Shaping a nanobody against an orchid pathogenesis-related protein

The starting design is a 116-residue nanobody set against pathogenesis-related protein 1 from Orchidaceae. All structures and binding outcomes here are predictions, with no laboratory measurement behind them.

Target: MAKQMQLWLAAAAMLLAICEAELTTNATEQYLQPHNEARAAVGVAPLQWSRTLASKASTLAAHPPGSSSCDFFNETAYFNYGVNQAVAYVLDSPETVVKLWVEEGRRYYNYACNSCAAPEHKAECESYTQVVWRKTVKLGCGKGGCGKDGSHHICLYYPPGNVPGEKPY

Starting nanobody: QVQLQESGGGLVQAGGSLRLSCAASGNVDSIDSMGWYRQAPGKEREFVAGIRPDRPVYADSVKGRFTISRDNAKNTVYLQMNSLKPEDTAVYYCAAFTLFSENDYWGQGTQVTVSS

A model of the two together, with the target as the first chain:
């Protein structure tokens, strides 16, 4: 009984460790897969992960310990990238954040006119159009804690999308 | 492997104009985009203007007053600054960014002082 319980506990611990390692090593896939699902839905080639962009995104998402602010960095200052940013709270995941960018933006974006349904939703529209931007090739994302219980998510895209007057696809 | 040299700074009266230049040398083929940043005393460095092969980008505070341009034959980027204000006073830094931003290069800066 004690030997069987110890084997069962060891097996459970090993399964938990495998899950945590997969989640840690699969953070990249949690960002990448929903991007590429959205791109496939509109016939656009998949993005490739860039460790260089991911490292920059993680640095930009880093906040001092105990920071009271989740302020977005100035995207204009990083004009050589496309950018998506979000703050998410408890029980968030990279996958959920990306799906939110896709779904909220697709709701307001009018492809036929290459326009946003309303000016106040421009950010949502641009989050989506960057995800599906056909000329963008590389993606790198990172996250960091901020504020009380926030996570600041940043994705960087190269070449940048959302070129004025140009359709995403 | 990229070296940047700024020039054209100086003292100018409010409402006046200056033209900054940034000449790139070394491995210039690796440069994807270039830009101008500025830092006033006691403040953080802030973005002014940038240029990619396809288009320029400007900070809101300088739109309509500043123009960035690029001479690819000379590997030089220019910042034409018109309608200068005292708040434009800063050290202006040129930056160059390589493909996928593996390396960022910075000049030593040029002082711009706008008197009221």
């Amino acid at each position: 009984m004690a030997k069987q319980m110890q084997l069962w506990l060891a097996a459970a611990a090993m399964l938990l460790a495998i899950c945590e390692a997969e989640l840690t090593t699969n953070a990249t896939e949690q960002y990448l897969q929903p991007h590429n699902e959205a791109r496939a839905a509109v016939g656009v080639a998949p993005l490739q992960w860039s460790r260089t962009l991911a490292s920059k995104a993680s640095t930009l998402a880093a906040h001092p310990p105990g920071s009271s602010s989740c302020d977005f960095f100035n995207e204009t200052a990083y004009f050589n990238y496309g950018v998506n940013q979000a703050v998410a709270y408890v029980l968030d995941s990279p996958e959920t954040v990306v799906k939110l960018w896709v779904e909220e933006g697709r709701r307001y974006y009018n492809y036929a006119c290459n326009s946003c349904a309303a000016p106040e939703h421009k950010a949502e529209c641009e989050s989506y159009t960057q995800v599906v931007w056909r000329k963008t090739v590389k993606l790198g994302c990172g996250k960091g804690g901020c504020g009380k219980d926030g996570s600041h998510h940043i994705c960087l895209y190269y070449p940048p999308g959302n070129v004025p007057g140009e359709k995403p696809y | 492997q990229v070296q940047l040299q700024e020039s054209g700074g100086g003292l100018v009266q409010a409402g006046g104009s200056l033209r900054l230049s940034c000449a790139a040398s070394g491995n210039v083929d690796s440069i994807d985009s270039m830009g101008w940043y500025r830092q006033a005393p006691g403040k953080e460095r802030e973005f002014v203007a940038g240029i990619r092969p396809d288009r320029p980008v400007y900070a809101d505070s300088v739109k309509g007053r500043f123009t960035i341009s690029r001479d690819n034959a000379k590997n030089t980027v220019y910042l034409q600054m018109n309608s200068l204000k005292p708040e434009d006073t800063a050290v202006y830094y040129c930056a160059a960014f390589t493909l996928f931003s593996e390396n960022d290069y910075w000049g030593q800066g040029t002082q711009v002082t706008v008197s009221s």

Numbering runs sequentially along each chain, not by an antibody scheme. The nanobody surrounds the target's F79 with S33 from CDR1, framework F47, R52 and V57 from CDR2, and F97 from CDR3. Its D32 and F100 meet the target's Y158, and its D104 forms a salt bridge with the target's K56. Every swap is made in the nanobody.

Round 1 combines D32P, F97W, L99E and S101D. D32 hydrogen-bonds to the target's Y158, L99 grazes that ring, F97 lies against the target's F79 and N80, and S101 against its Y81. The variant scores above the start and becomes the best design so far. W97 keeps the old contacts, reaches Y158 and hydrogen-bonds to Y81, while the other new residues make little contact. The nanobody's E102 also gains a backbone hydrogen bond to Y81. Tryptophan's larger ring and NH donor plausibly help, though no swap is isolated.

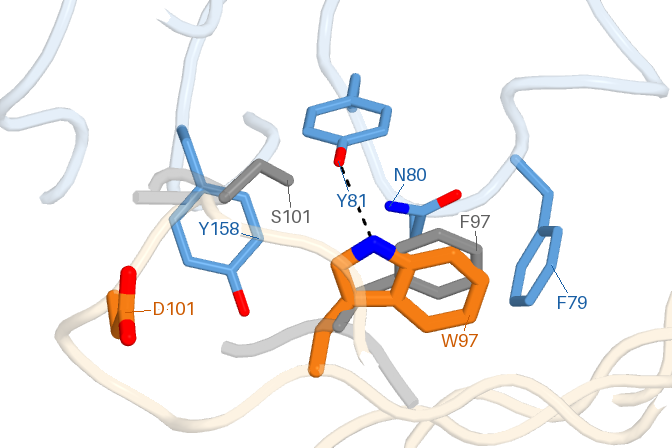
F97W and S101D by the target's F79, N80, Y81 and Y158, with the old binder laid onto the new pose, old side chains gray, new ones orange and target residues blue. Dashes in these pictures mark polar contacts in a single prediction; the text follows the consensus of the predictions, so the two can differ.

Round 2 tries G50L and Y58N in CDR2, where G50 skims the target's F79 and Y58 its T76. Computed binding drops sharply, and the model cannot place the nanobody reliably. Leucine may need room that glycine leaves free, but losing the tyrosine could also matter.

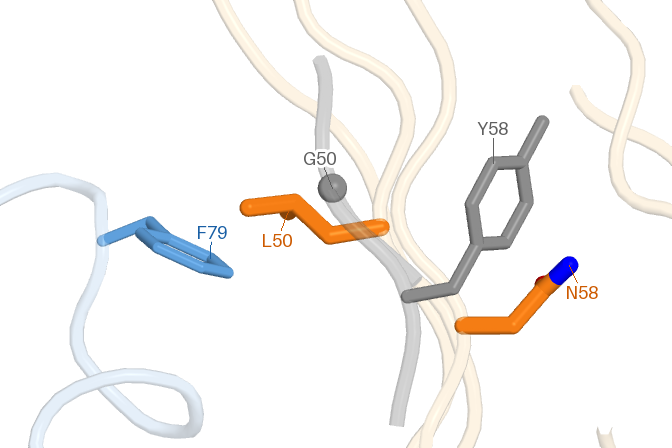
G50L and Y58N, with the target's F79.

Round 3 makes F100Y and D104P in CDR3. F100 by now has no lasting target contact, while D104 still pairs with the target's K56. The result is a predicted gain, and both swaps are kept. Y100 brushes the target's K138 and Y158, and P104 gives up the salt bridge. Nearby, E102 gains contact with the target's K138, and N103 with its T52, so the loop may be seated better.

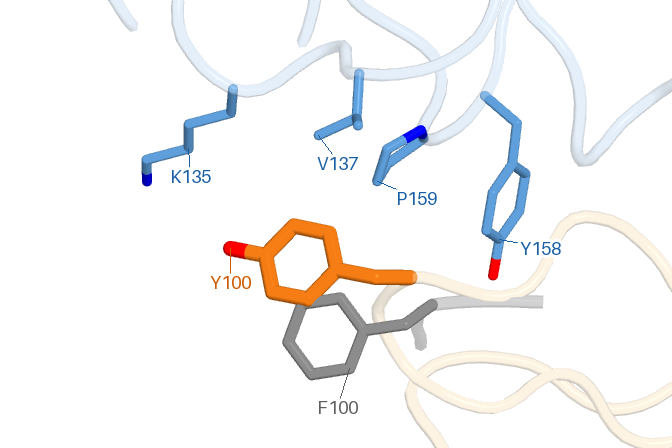
F100Y near the target's K135, V137, Y158 and P159.

Round 4 pairs G50D with D101E, at residues that lightly touch the target's F79 and Y158, respectively. This variant is predicted to bind much more weakly. D50 meets F79 and hydrogen-bonds to the target's N80, but the nanobody's F47 and W97 both lose F79. The added side chain seems to disturb more than it contributes.

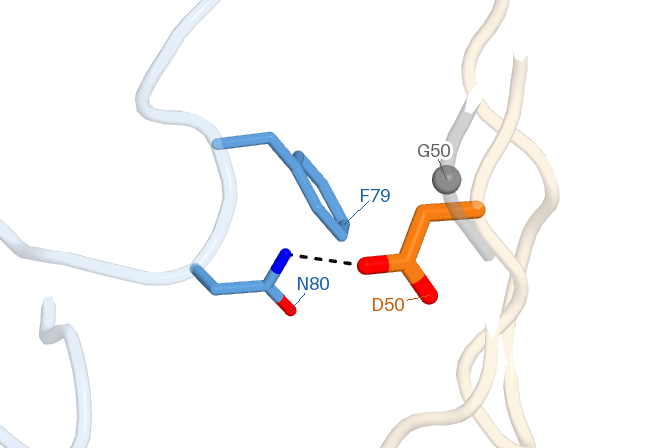
G50D beside the target's F79 and N80.

Round 5 tests Y58I and D101V, where the old residues only graze the target's T76 and Y158. Computed binding is essentially unchanged, and the round 3 design stays. Both replacements remain just as peripheral, which suggests some freedom at these positions.

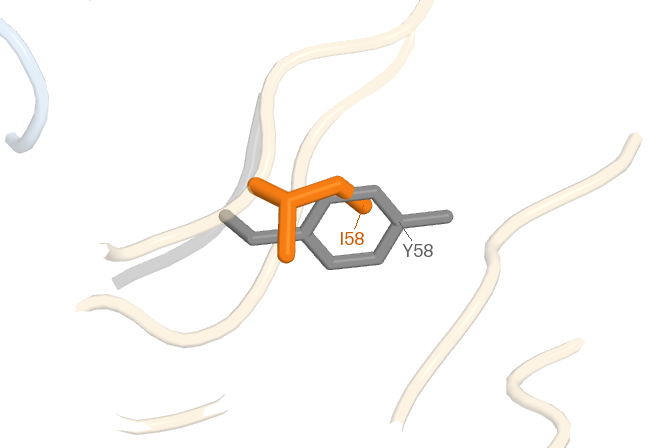
Y58I, with no target residue near enough to draw.

Round 6 brings G50V and W97Y. G50 borders the target's F79, while W97 contacts F79, N80, Y81 and Y158. The design scores far below the best design so far. Y97 retains only N80 and Y158, and the nanobody's F47 loses the target's T76 and F79. Either the smaller ring or the extra bulk at 50 could loosen the grip on F79.

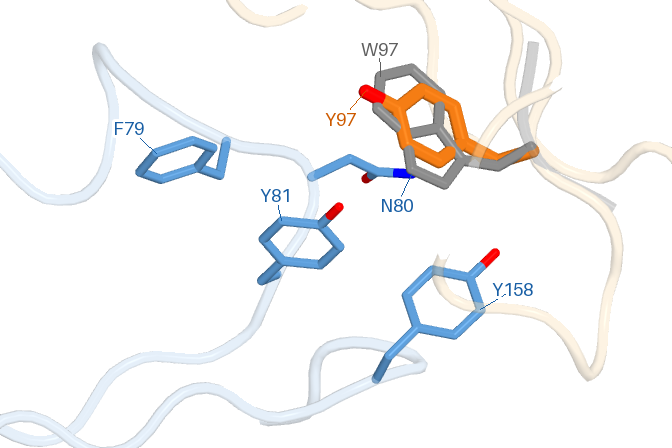
W97Y among the target's F79, N80, Y81 and Y158.

Round 7 introduces V57L and P104D. V57 rests on the target's F79, and P104 skims its Y81. Computed binding goes down. L57 still meets F79 and D104 restores the salt bridge to the target's K56, but N103 loses the target's T52. Recovering a charge pair evidently does not ensure a gain.

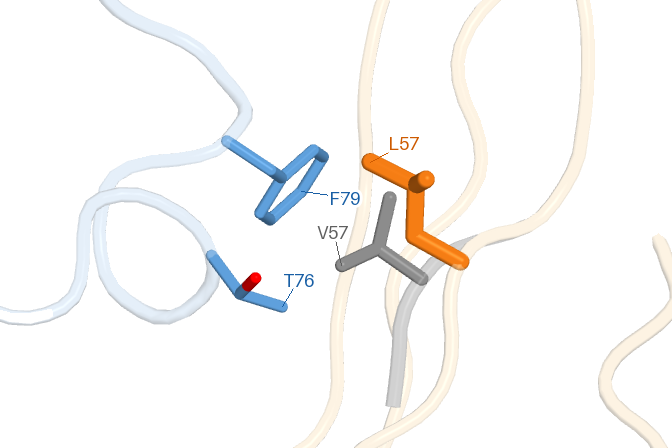
V57L near the target's T76 and F79.

Round 8 makes G50S and R52D. Beside the lightly touching G50, the nanobody's R52 lies against the target's F79 and P160 and hydrogen-bonds to the F79 backbone. A large predicted loss follows, with no dependable placement. Aspartate has neither arginine's reach nor its hydrogen-bond donors, though the serine may share responsibility.

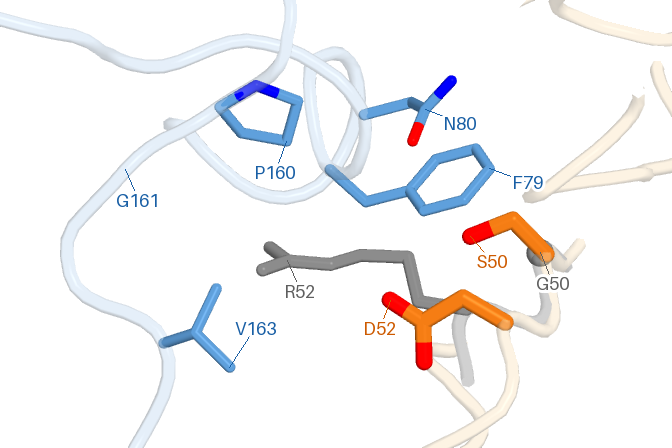
R52D and G50S, laid onto the earlier pose, with the target's F79, N80, P160, G161 and V163.

Round 9 applies W97M and D101L, changing the ring that spans the target's F79, N80, Y81 and Y158, and an aspartate at the edge of Y158. By the model, this variant is far less likely to bind. M97 loses F79 and the hydrogen bond to Y81, while L101 stays marginal. The missing indole ring is the likelier cause.

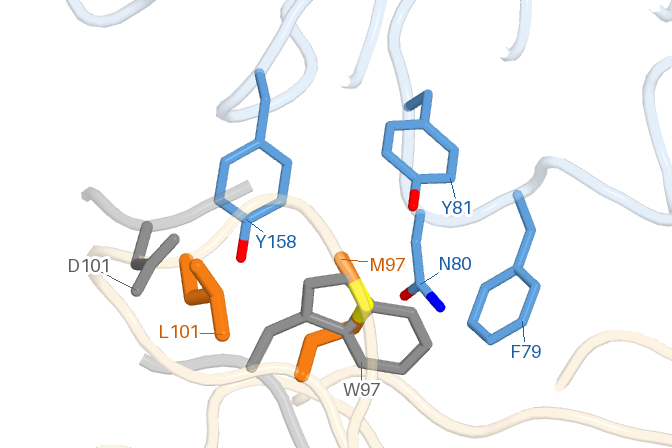
W97M and D101L by the target's F79, N80, Y81 and Y158.

Round 10 tries T98S and N103P. The T98 backbone hydrogen-bonds to the target's Y158, and N103 sits against its T52. Computed binding falls steeply. S98 keeps its bond, but P103 loses contact, and neighboring E102 loses its hydrogen bond to the target's S50 and salt bridge to K138. Proline may bend the loop enough to misdirect that glutamate.

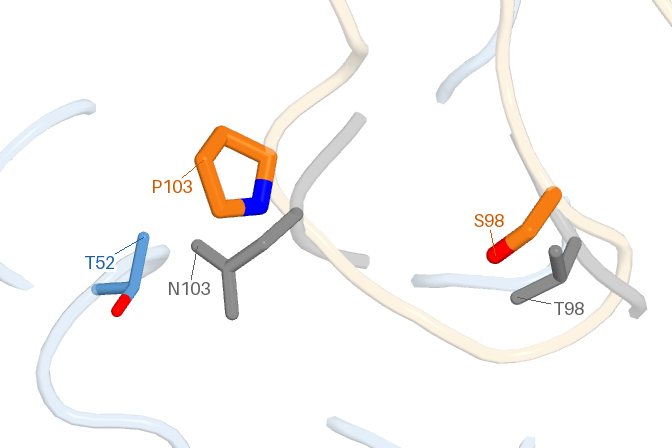
T98S and N103P, with the target's T52.

Round 11 combines S33N and Y100W. S33 hydrogen-bonds to the target's N80, and Y100 brushes its K138 and Y158. The variant is predicted to bind more weakly. Yet N33 keeps the bond and W100 settles against the target's V137 and P159, so the contacts do not explain the loss.

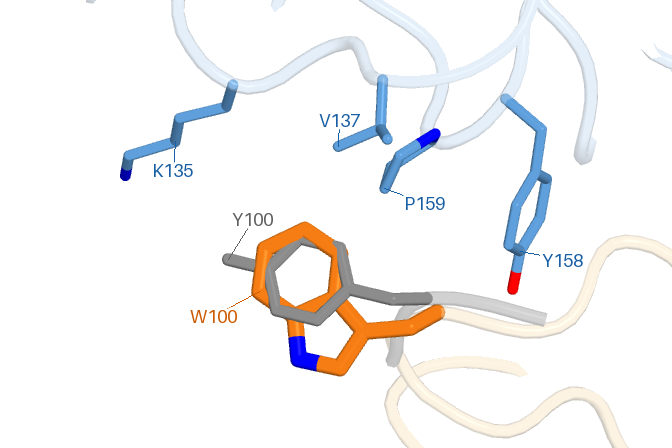
Y100W near the target's K135, V137, Y158 and P159.

Round 12 makes I51T, V57L, D101E and E102G. I51 grazes the target's F79, V57 rests on it, and D101 skims Y158. E102 touches the target's L53 and Y158, hydrogen-bonds to its S50 and Y81, and pairs with K138. The predicted loss is large. The first three positions keep their contacts, but G102 retains only the backbone bond to Y81, making the missing glutamate the leading suspect.

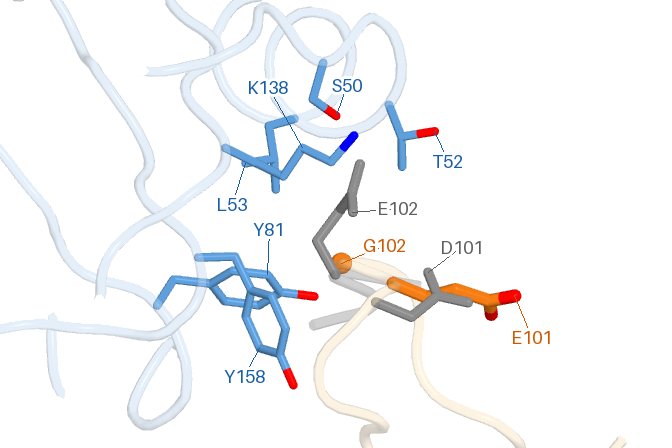
E102G and D101E by the target's S50, T52, L53, Y81, K138 and Y158.

Round 13 tests E102S and N103Y, replacing that same glutamate and the asparagine against the target's T52. It scores far below the best design so far. S102 still touches the target's L53 and Y158 but loses its S50 and K138, and Y103 only grazes T52. Serine probably lacks the length and charge this spot favors.

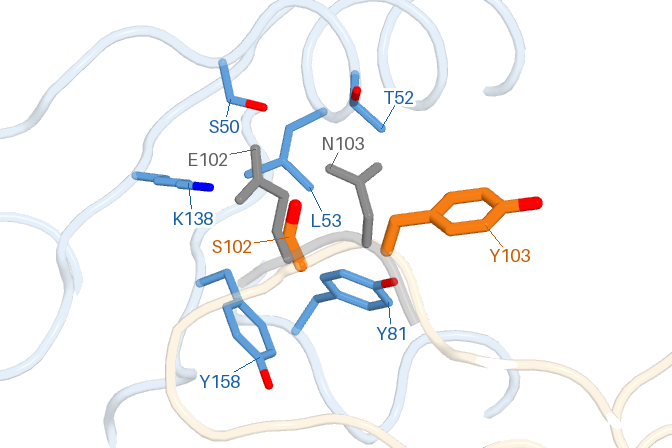
E102S and N103Y by the target's S50, T52, L53, Y81, K138 and Y158.

Round 14 joins G50M, W97G, D101F and E102D. G50 and D101 touch lightly, whereas W97 spans the target's F79 to Y81 and E102 links its S50 and K138. Computed binding plunges, and no trustworthy pose emerges. Removing the ring, shortening the acid or crowding position 50 could each contribute.

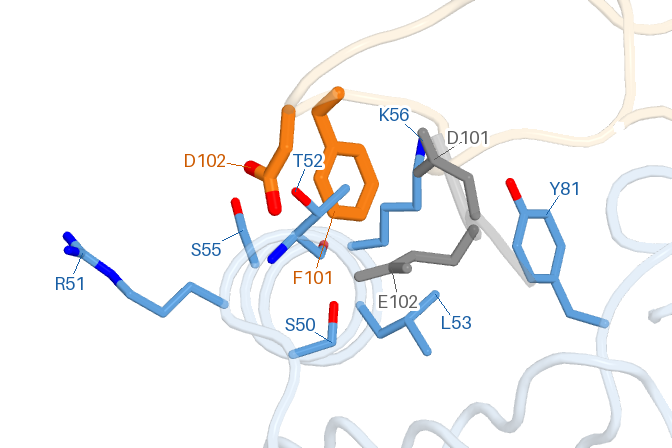
E102D and D101F, laid onto the earlier pose, with the target's S50, R51, T52, L53, S55, K56 and Y81.

Round 15 tries D54Y and E102R. D54 skims the target's P164, and E102 pairs with its K138. The variant is much less likely to bind, by the model, which finds no convincing placement. Arginine would put positive charge beside a lysine, a plausible cause, though the tyrosine is not tested alone.

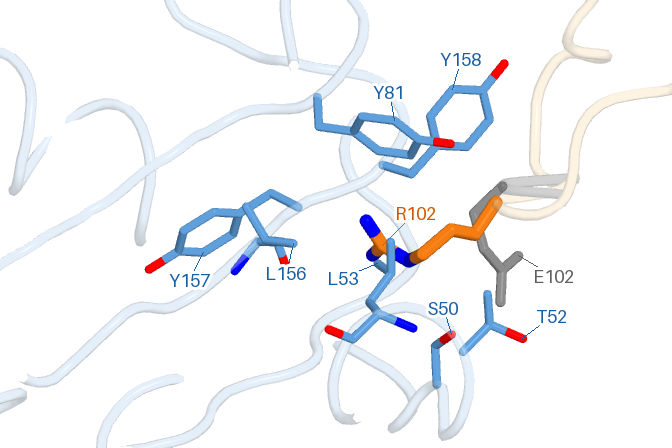
E102R, laid onto the earlier pose, with the target's S50, T52, L53, Y81, L156, Y157 and Y158.

Round 16 makes P53G and V57S in CDR2. The nanobody's P53 has no lasting target contact, and V57 rests on the target's F79. Computed binding goes up, and both swaps are kept. G53 stays clear of the target, while S57 still meets F79. The nanobody's S33 regains F79, and its R52 hydrogen-bonds to the target's N80 instead of the F79 backbone. A more flexible loop and a smaller side chain may fit better around F79.

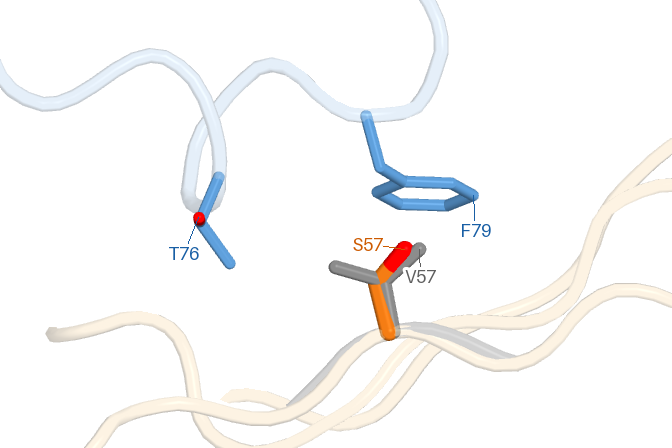
V57S near the target's T76 and F79.

This design is the best overall. It carries the swaps of rounds 1, 3 and 16, has a confidently modelled interface, and scores far above the start.

Final nanobody: QVQLQESGGGLVQAGGSLRLSCAASGNVDSIPSMGWYRQAPGKEREFVAGIRGDRPSYADSVKGRFTISRDNAKNTVYLQMNSLKPEDTAVYYCAAWTEYDENPYWGQGTQVTVSS

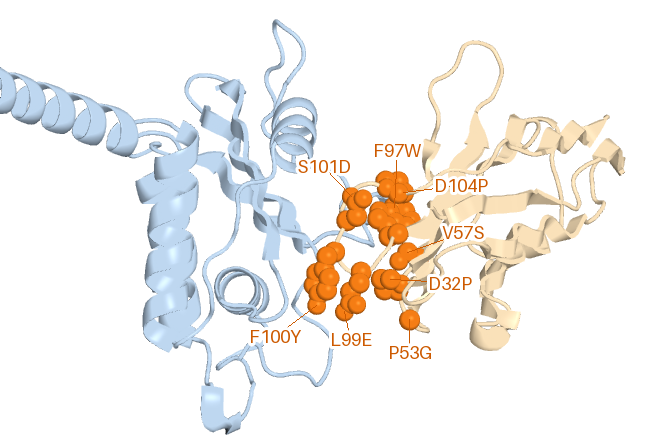
The final complex, with the target pale blue, the nanobody pale orange and side chains that differ from the start as orange spheres.

For this target, the predictions favor a close fit around its F79 and N80, supplied by the nanobody's S33, aromatic F47, long hydrogen-bonding R52 and small S57. They favor tryptophan at 97, reaching from the target's F79 to Y158 and bonding to Y81, and glutamate at 102, long and negative enough to engage the target's S50 and K138. In support, the nanobody's T98 backbone bonds to the target's Y158, Y100 lies against V137 and P159, and N103 against T52. Positions 58 and 101 appear to allow some variation, and the salt bridge from 104 seems dispensable.

The predictions disfavor any side chain tried in place of the nanobody's G50, smaller residues at 97, loss of the glutamate at 102, leucine at 57, and proline or tyrosine at 103. Because swaps always came in groups, these preferences are inferences, firmest at 50, 97 and 102, where large predicted losses recur.